The target was the Drosophila melanogaster homolog of platelet-activating factor acetylhydrolase IB subunit beta: MNPCVLPTPLPDLDGDKRWHSIHRRFISDCREKDPDVIFLGDCIFETVQDTEAWNKYFAPLHCLNFSIRDDCTEHVLWRIENGALDNVNPKIVVLHVGTNNVRNSAEEVAEGVLANVTKIRQKLPNAYIVLPSLLPRGQQPNKLREKNAKINEVVNGLTKGLYRVQTVAIDKGLVQTDGSISHHDMFDYKNLTNAGAKKILEPLYDLLSQILNENEPENDLTPSE

The starting design was a 63-residue minibinder: MSKPEKIEEALRRSPVLNLLVEQVDEEEFIQIALALLGYDPGDEEAIEVIRRWYRRRKAELAQ

Computed backbone of the complex, before any changes:
């Protein structure tokens, strides 16, 4: 059995129940707020919320960010099964997870992503599910880049015909023509700068705003009668 | 176990495919199941086993 599809809580190695406390806070937010967009991710989306591009594009949206560092596909799946999408009706769920599944093949991880997609669909029959591509890391070409690219390819193929499931390439501006990643985009070749965050968040924002506009009443016409 | 039996057991045990059967049509289900189970898109025997399982499952869900 592929462990990437088996709902699992993140191990509480420090014994402080930090992960479960964060999750419980997210559940509380679902009862108190009415978001249009929910993000489910790991450290990338946990950290980009502190960037200038996030504050410009996403902070004005009615969104909740349910990203927790170190999450793998099976940990996000556990959260979905245990309340993370209960009592809400967002128009969009953004799912970005899989880089941390380091012990699994690209195919196993892609199946883990699909498991999350099918569970989100079960809970939210009409939501758009948006799958941003996983990011490359490292200054030079390496095996993690190859694995993440393969995951993106398999996920694209598996989800291509699924109802209201859309992939979006957010990674393409990071790798230069010589194969390197600039420290101007990723200061340690792993974490994003404000410039790098802008490169990944703009194509995502373009898609989200397109979806949100399609689902809003048309109020920009003056001759309504 | 025979190849058909292996395929049917894998289908029965897959949490992903058991949800997916309610979310996609027959052709999409077959394509995804072949990919997840590691069979070639042209594997006629696997295709037929998956198709029969899908149809049986849909009939059960309709009851």
């Amino acid at each position: 059995m592929n462990p990437c599809v088996l709902p699992t809580p993140l191990p509480d190695l420090d014994g402080d129940k930090r992960w479960h406390s964060i999750h419980r806070r997210f559940i509380s937010d679902c009862r108190e707020k009415d978001p249009d967009v929910i993000f489910l991710g790991d450290c990338i989306f946990e950290t980009v919320q502190d960037t200038e591009a996030w504050n410009k594009y996403f902070a004005p949206l009615h969104c909740l960010n349910f990203s927790i560092r170190d999450d793998c596909t099976e940990h996000v799946l556990w959260r979905i099964e245990n309340g993370a999408l209960d009592n809400v009706n967002p128009k969009i769920v953004v799912l970005h997870v899989g880089t941390n599944n380091v012990r699994n093949s690209a195919e196993e991880v892609a199946e883990g992503v699909l498991a999350n997609v099918t569970k989100i669909r079960q809970k939210l029959p009409n939501a758009y599910i948006v799958l941003p591509s996983l990011l490359p890391r490292g200054q030079q070409p390496n095996k993690l880049r190859e694995k993440n690219a393969k995951i993106n390819e398999v996920v694209n193929g598996l989800t291509k015909g699924l109802y209201r499931v859309q992939t979006v390439a957010i990674d393409k501006g990071l790798v230069q023509t010589d194969g390197s990643i600039s420290h101007h985009d990723m200061f340690d070749y792993k974490n994003l700068t404000n410039a790098g965050a802008k490169k990944i968040l703009e194509p995502l924002y373009d898609l989200l705003s397109q979806i949100l506009n399609e689902n809003e009443p048309e109020n920009d016409l003056t001759p309504s009668e | 176990m025979s190849k058909p039996e292996k395929i049917e057991e894998a289908l029965r045990r897959s949490p992903v495919l058991n949800l997916l059967v309610e979310q996609v049509d027959e052709e999409e289900f077959i394509q995804i199941a072949l990919a997840l189970l590691g069979y070639d898109p042209g594997d006629e025997e696997a295709i037929e086993v998956i198709r029969r399982w899908y149809r049986r499952r849909k009939a059960e869900l309709a009851q």

The site centered on the target helix bearing E111, L114, A115, T118, K119 and R121, flanked by V5 and L158. From binder helix 2, P15 rested on target V5, and V16 met V5, L114 and A115. Binder L19 covered target T118 and K119, L20 leaned on T118, and Q23 lay against T118 and R121 while hydrogen-bonding to the T118 backbone. From helix 3, L36 reached target E111, L114 and L158.

All structures and outcomes here were computed, so they are plausible predictions that no experiment has checked. Each variant was compared with the baseline, the best design up to that point.

## Variant 1: positions 20 and 28

L20→N + E28→N was computed to be strongly unfavorable. Binder L20 had rested on target T118, while E28 in helix 3 had only grazed the target loop at G161 and L162. Afterward the binder could not be placed reliably. Putting a polar amide where leucine had supplied nonpolar contact was a plausible cause, but the two mutations were not separated.

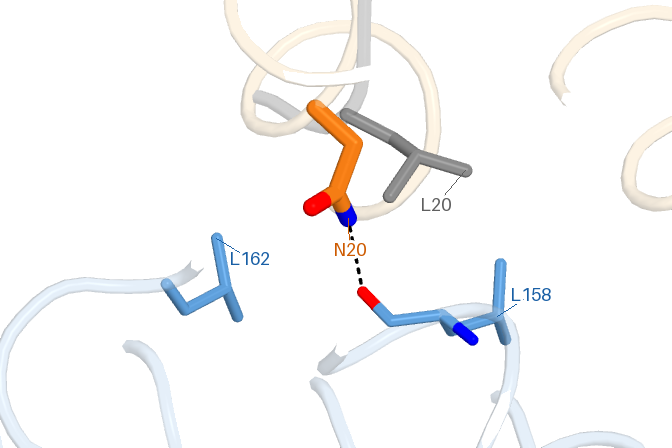
L20→N near target L158 and L162, with the old binder laid onto the new pose, the old side chain gray, the new one orange and target residues blue. Here and below, any dashes link polar atoms that lie close in one sampled model; the text counts only contacts that most of the models share.

## Variant 2: position 15

With P15→F, predicted affinity fell sharply. The compact proline in helix 2 had sat against target V5, and the phenylalanine variant had no trustworthy binding pose. Both residues are nonpolar, so the size of the side chain, or proline's restraint on the backbone, may have mattered more than hydrophobicity.

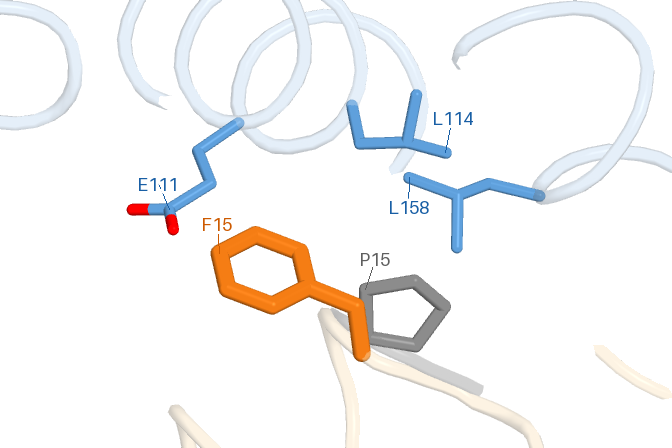
P15→F with target E111, L114 and L158, the old binder superimposed on the new pose.

## Variant 3: positions 23, 31 and 58

The predicted effect of Q23→E + Q31→R + K58→A was slightly positive. Binder Q31 had made no lasting contact, whereas R31 reached from helix 3 to hydrogen-bond with the backbone of target G157, L158 and K160. Arginine suits such a site because its long side chain ends in donors for carbonyl oxygens.

Binder E23 stayed against target T118 and R121 and added Q122, but lost the backbone hydrogen bond. Position 58, in helix 4, engaged the target neither before nor after. Elsewhere, binder V16 gained contact with target E111, and I32 with L162. The small net gain may have reflected opposing effects, and all three mutations entered the baseline.

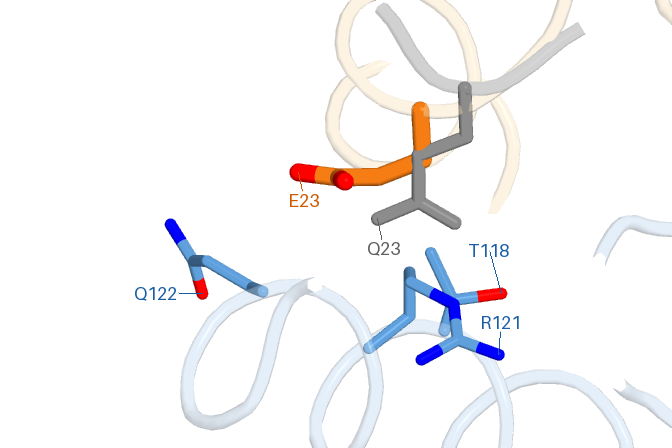
Q23→E beside target T118, R121 and Q122.

## Variant 4: position 28

E28→Y had a large negative predicted effect. In the baseline, binder E28 lay against target L162, but with tyrosine no dependable pose emerged. This single mutation suggested that a bulky, rigid ring fitted poorly beside the target loop.

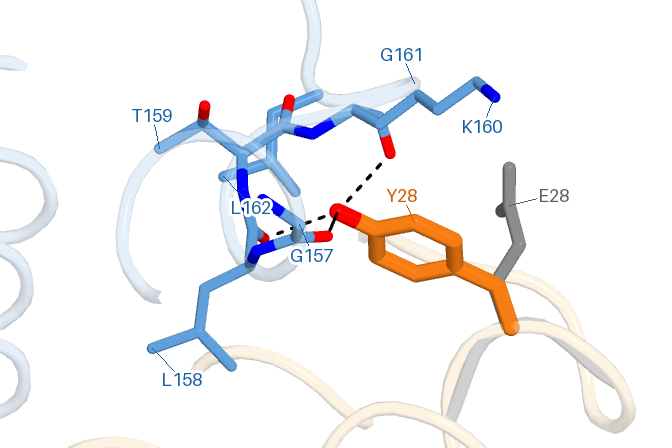
E28→Y with target G157, L158, T159, K160, G161 and L162.

## Variant 5: positions 28 and 32

Predicted affinity fell with E28→S + I32→L. Both original helix 3 residues had touched target L162. The short serine made no stable contact, and L32 met target L158 instead. Leaving the nonpolar L162 less covered may have been the cost, though neither mutation could be blamed alone.

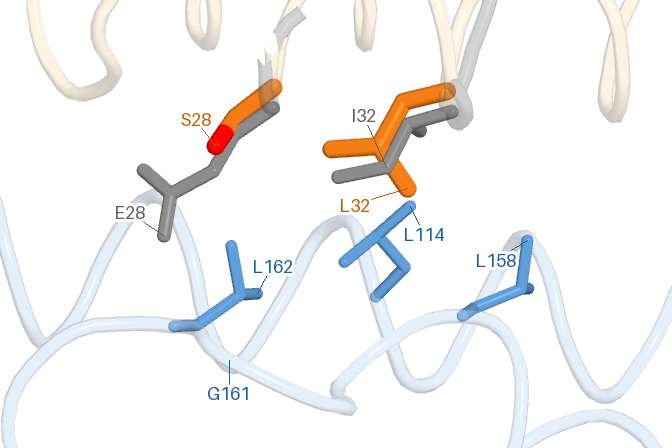
I32→L and E28→S with target L114, L158, G161 and L162.

## Variant 6: positions 19, 28 and 31

L19→Q + E28→T + R31→Q was computed to be highly unfavorable. Binder L19 had covered target T118 and K119, E28 had touched L162, and R31 had bonded to the backbone of G157, L158 and K160. With contacts on both helices altered together, the binder's placement became uncertain, and the loss could not be divided among the mutations.

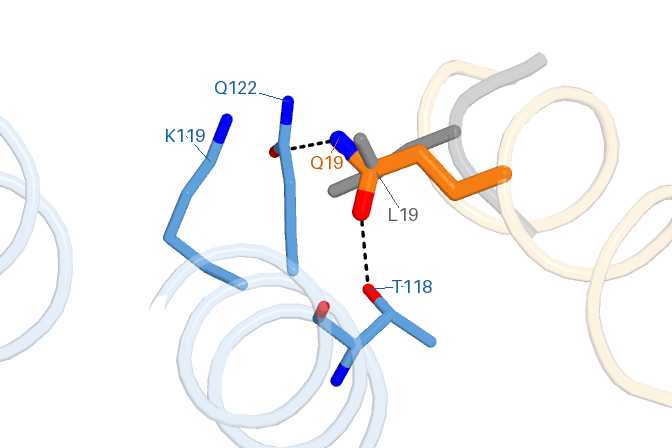
L19→Q beside target T118, K119 and Q122.

## Variant 7: positions 28 and 35

Predicted affinity rose with E28→Q + A35→V. Binder Q28 exchanged glutamate's contact with target L162 for a hydrogen bond to the G161 backbone. Glutamine has about the same reach as glutamate but can donate to a carbonyl. Binder A35 had scarcely reached target L158, and the larger valine settled against it.

Either change, or both, could have supplied the gain. It came although binder R31 lost its bond to target L158 and I32 lost contact with L162. Both mutations were carried forward.

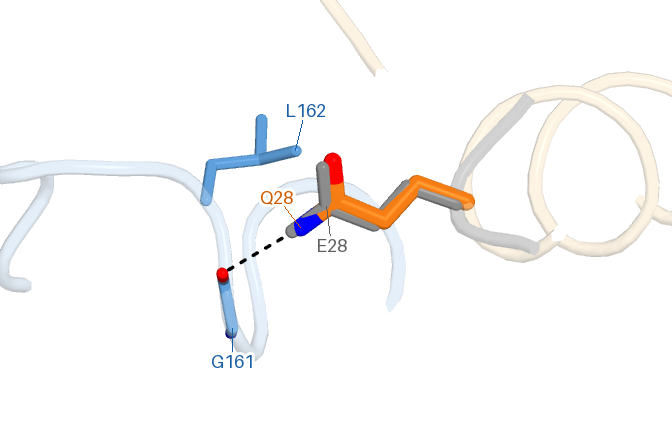
E28→Q beside target G161 and L162.

## Variant 8: position 31

The predicted effect of R31→E was strongly negative. Binder R31 had been hydrogen-bonded to the backbone of target G157 and K160, and the glutamate variant yielded no reliable complex. A carboxylate cannot donate those bonds, and its negative charge may also have been repelled by carbonyl oxygens where the target helix ended.

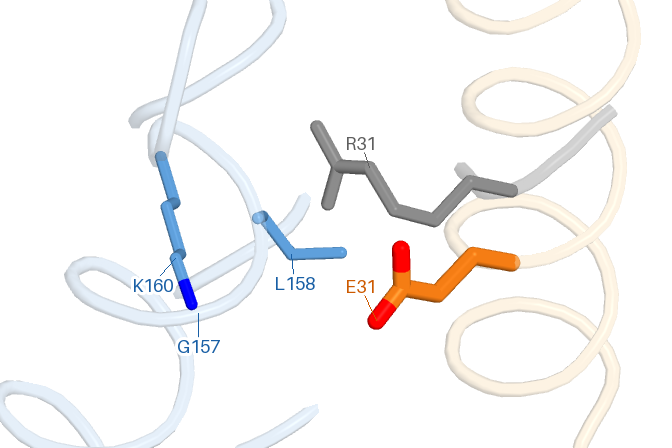
R31→E with target G157, L158 and K160.

## Variant 9: position 20

L20→K lowered predicted affinity greatly. Leucine had lain against target T118, whereas lysine left the binder without a convincing pose. Burying a charge is costly because it must shed water. Together with the earlier asparagine variant, this suggested that position 20 needed a nonpolar side chain.

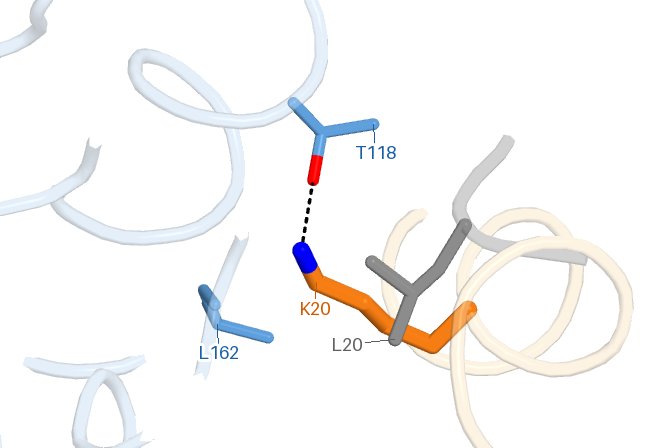
L20→K with target T118 and L162.

## Variant 10: positions 31 and 58

R31→Q + A58→R was computed to be very unfavorable. The shorter Q31 lost arginine's bonds to the backbone of target G157 and K160, and position 58 still had no stable partner on the target. Binder E23 also lost contact with target R121, although L20 gained L114 and Q28 gained L162. The missing bonds could have contributed, but an indirect effect of R58 could not be excluded.

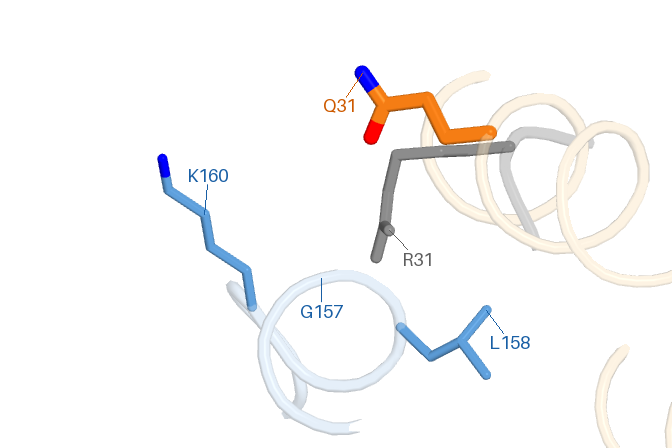
R31→Q with target G157, L158 and K160.

## Variant 11: position 23

E23→Q, a return to the starting residue, was computed to be favorable. In this baseline, binder E23 touched only target R121. Glutamine kept that contact, lay against T118 and restored the hydrogen bond to its backbone. A neutral donor apparently served better than a negative charge, even beside an arginine.

Elsewhere, binder Q28 bonded to the backbone of target K160, R31 regained its bond to L158, and L36 gained contact with L114. Binder P15 lost a contact with target M1, as did V16 with E111. This variant became the baseline.

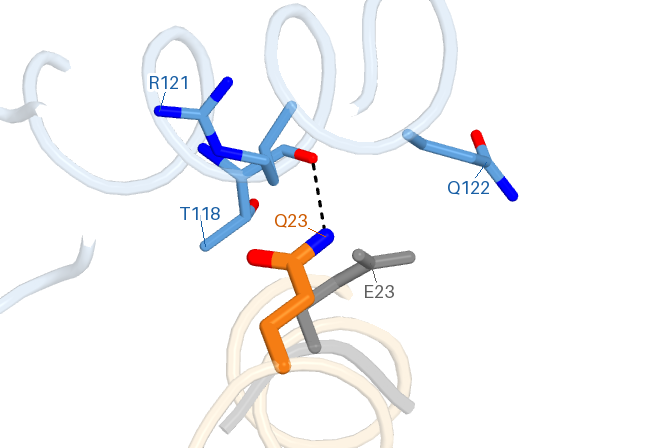
E23→Q beside target T118, R121 and Q122.

## Variant 12: positions 14, 15 and 24

Predicted affinity fell steeply with S14→Y + P15→V + V24→M. The binder loop residues S14 and V24 had only brushed target E111 and L162, respectively, while P15 had rested on V5. No credible pose remained. The result echoed the earlier replacement of proline, but the two enlarged loop residues could also have been responsible.

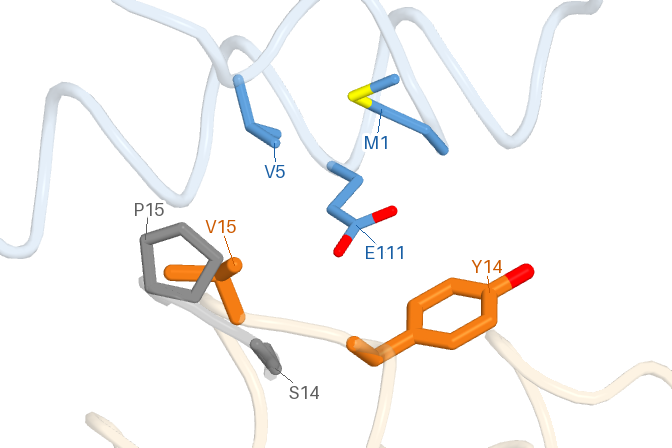
P15→V and S14→Y with target M1, V5 and E111.

## Variant 13: position 16

V16→Y had a negative predicted effect. Tyrosine kept valine's contacts with target V5, L114 and A115 and added both packing and a hydrogen bond with E111. However, binder P15 lost target V5, L19 lost K119, and L20 lost T118. The large ring probably shifted helix 2, gaining local contacts at its neighbors' expense.

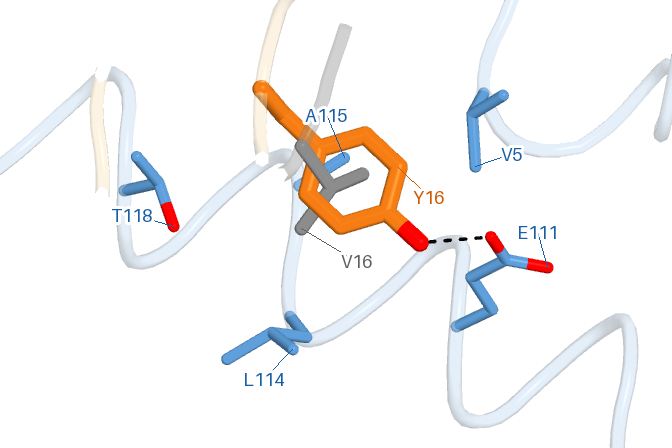
V16→Y among target V5, E111, L114, A115 and T118.

## Variant 14: position 31

R31→Q, this time alone, left predicted affinity essentially unchanged. The bonds to the backbone of target G157, L158 and K160 disappeared. Binder P15 also lost target V5 and L36 lost L114, while Q28 gained L162. These contacts did not explain the neutral result.

Arginine's bonds thus appeared dispensable in this baseline, which was retained. The large loss in variant 10 might have arisen from R58, or from greater reliance on R31 while position 23 was glutamate.

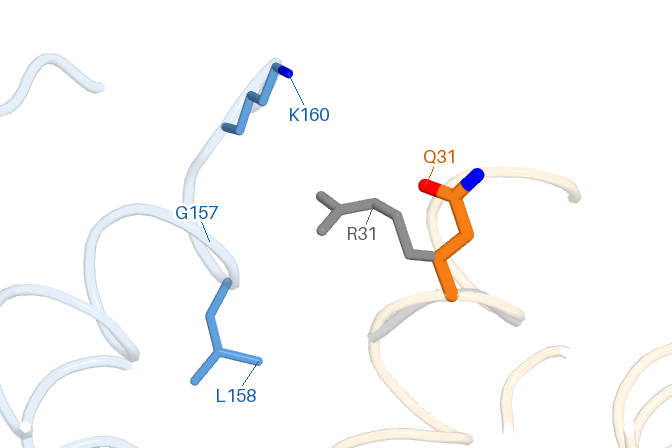
R31→Q beside target G157, L158 and K160.

## Variant 15: positions 16, 23 and 28

V16→L + Q23→I + Q28→I was computed to be unfavorable. Binder L16 kept target L114 and A115 and added E111 and T118, but gave up V5. Binder I23 lay against target R121 and Q122, and I28 only skimmed G161 and L162, so the glutamines' bonds to the T118 and K160 backbone were gone.

Binder P15 also lost target V5, R31 its bond to L158, and L36 its contact with L114. Removing the donors was a plausible cause, although the larger residue at 16 could have contributed.

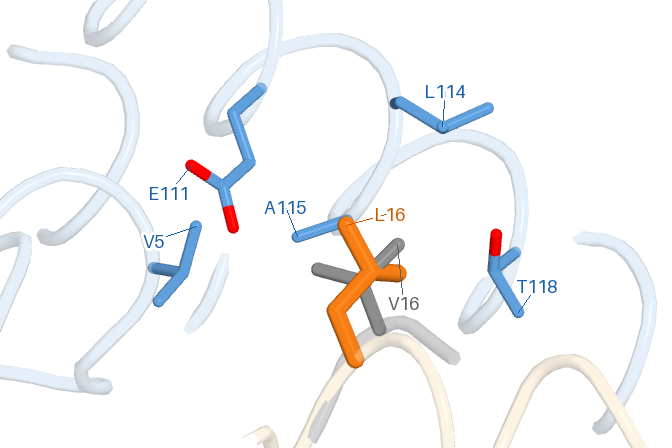
V16→L among target V5, E111, L114, A115 and T118.

## What the predictions favored

The best design was variant 11, with predicted binding far better than the start. It carried E28→Q + Q31→R + A35→V + K58→A: MSKPEKIEEALRRSPVLNLLVEQVDEEQFIRIALVLLGYDPGDEEAIEVIRRWYRRRAAELAQ

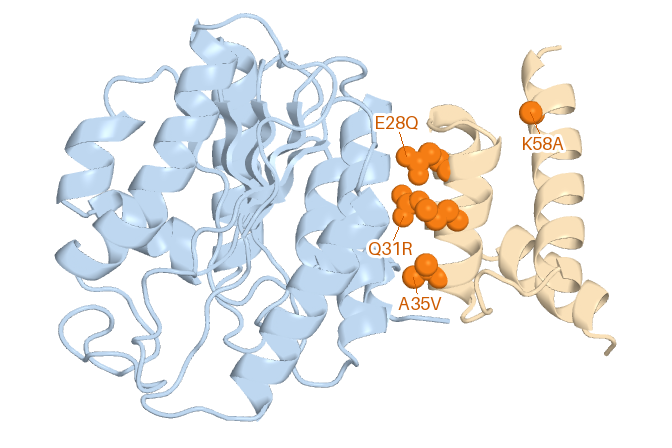
The whole final complex, with the target pale blue, the binder pale orange and side chains that differ from the start as orange spheres.

The predictions favored a nonpolar face of modestly sized side chains. On binder helix 2, P15 and V16 covered target V5, L114 and A115, while L19 and L20 gathered around T118. On helix 3, V35 and L36 met target L158, though the benefit of V35 was never separated from that of Q28.

Around this face, they favored hydrogen-bond donors able to reach the target backbone: most clearly Q23 at T118, with Q28 at K160 and R31 at G157, L158 and K160. Glutamine did about as well at position 31 in the final setting. The predictions argued against aromatic rings at binder positions 15, 16 and 28, a charged or probably any polar residue at 20, and a negative charge at 23 or, especially, 31.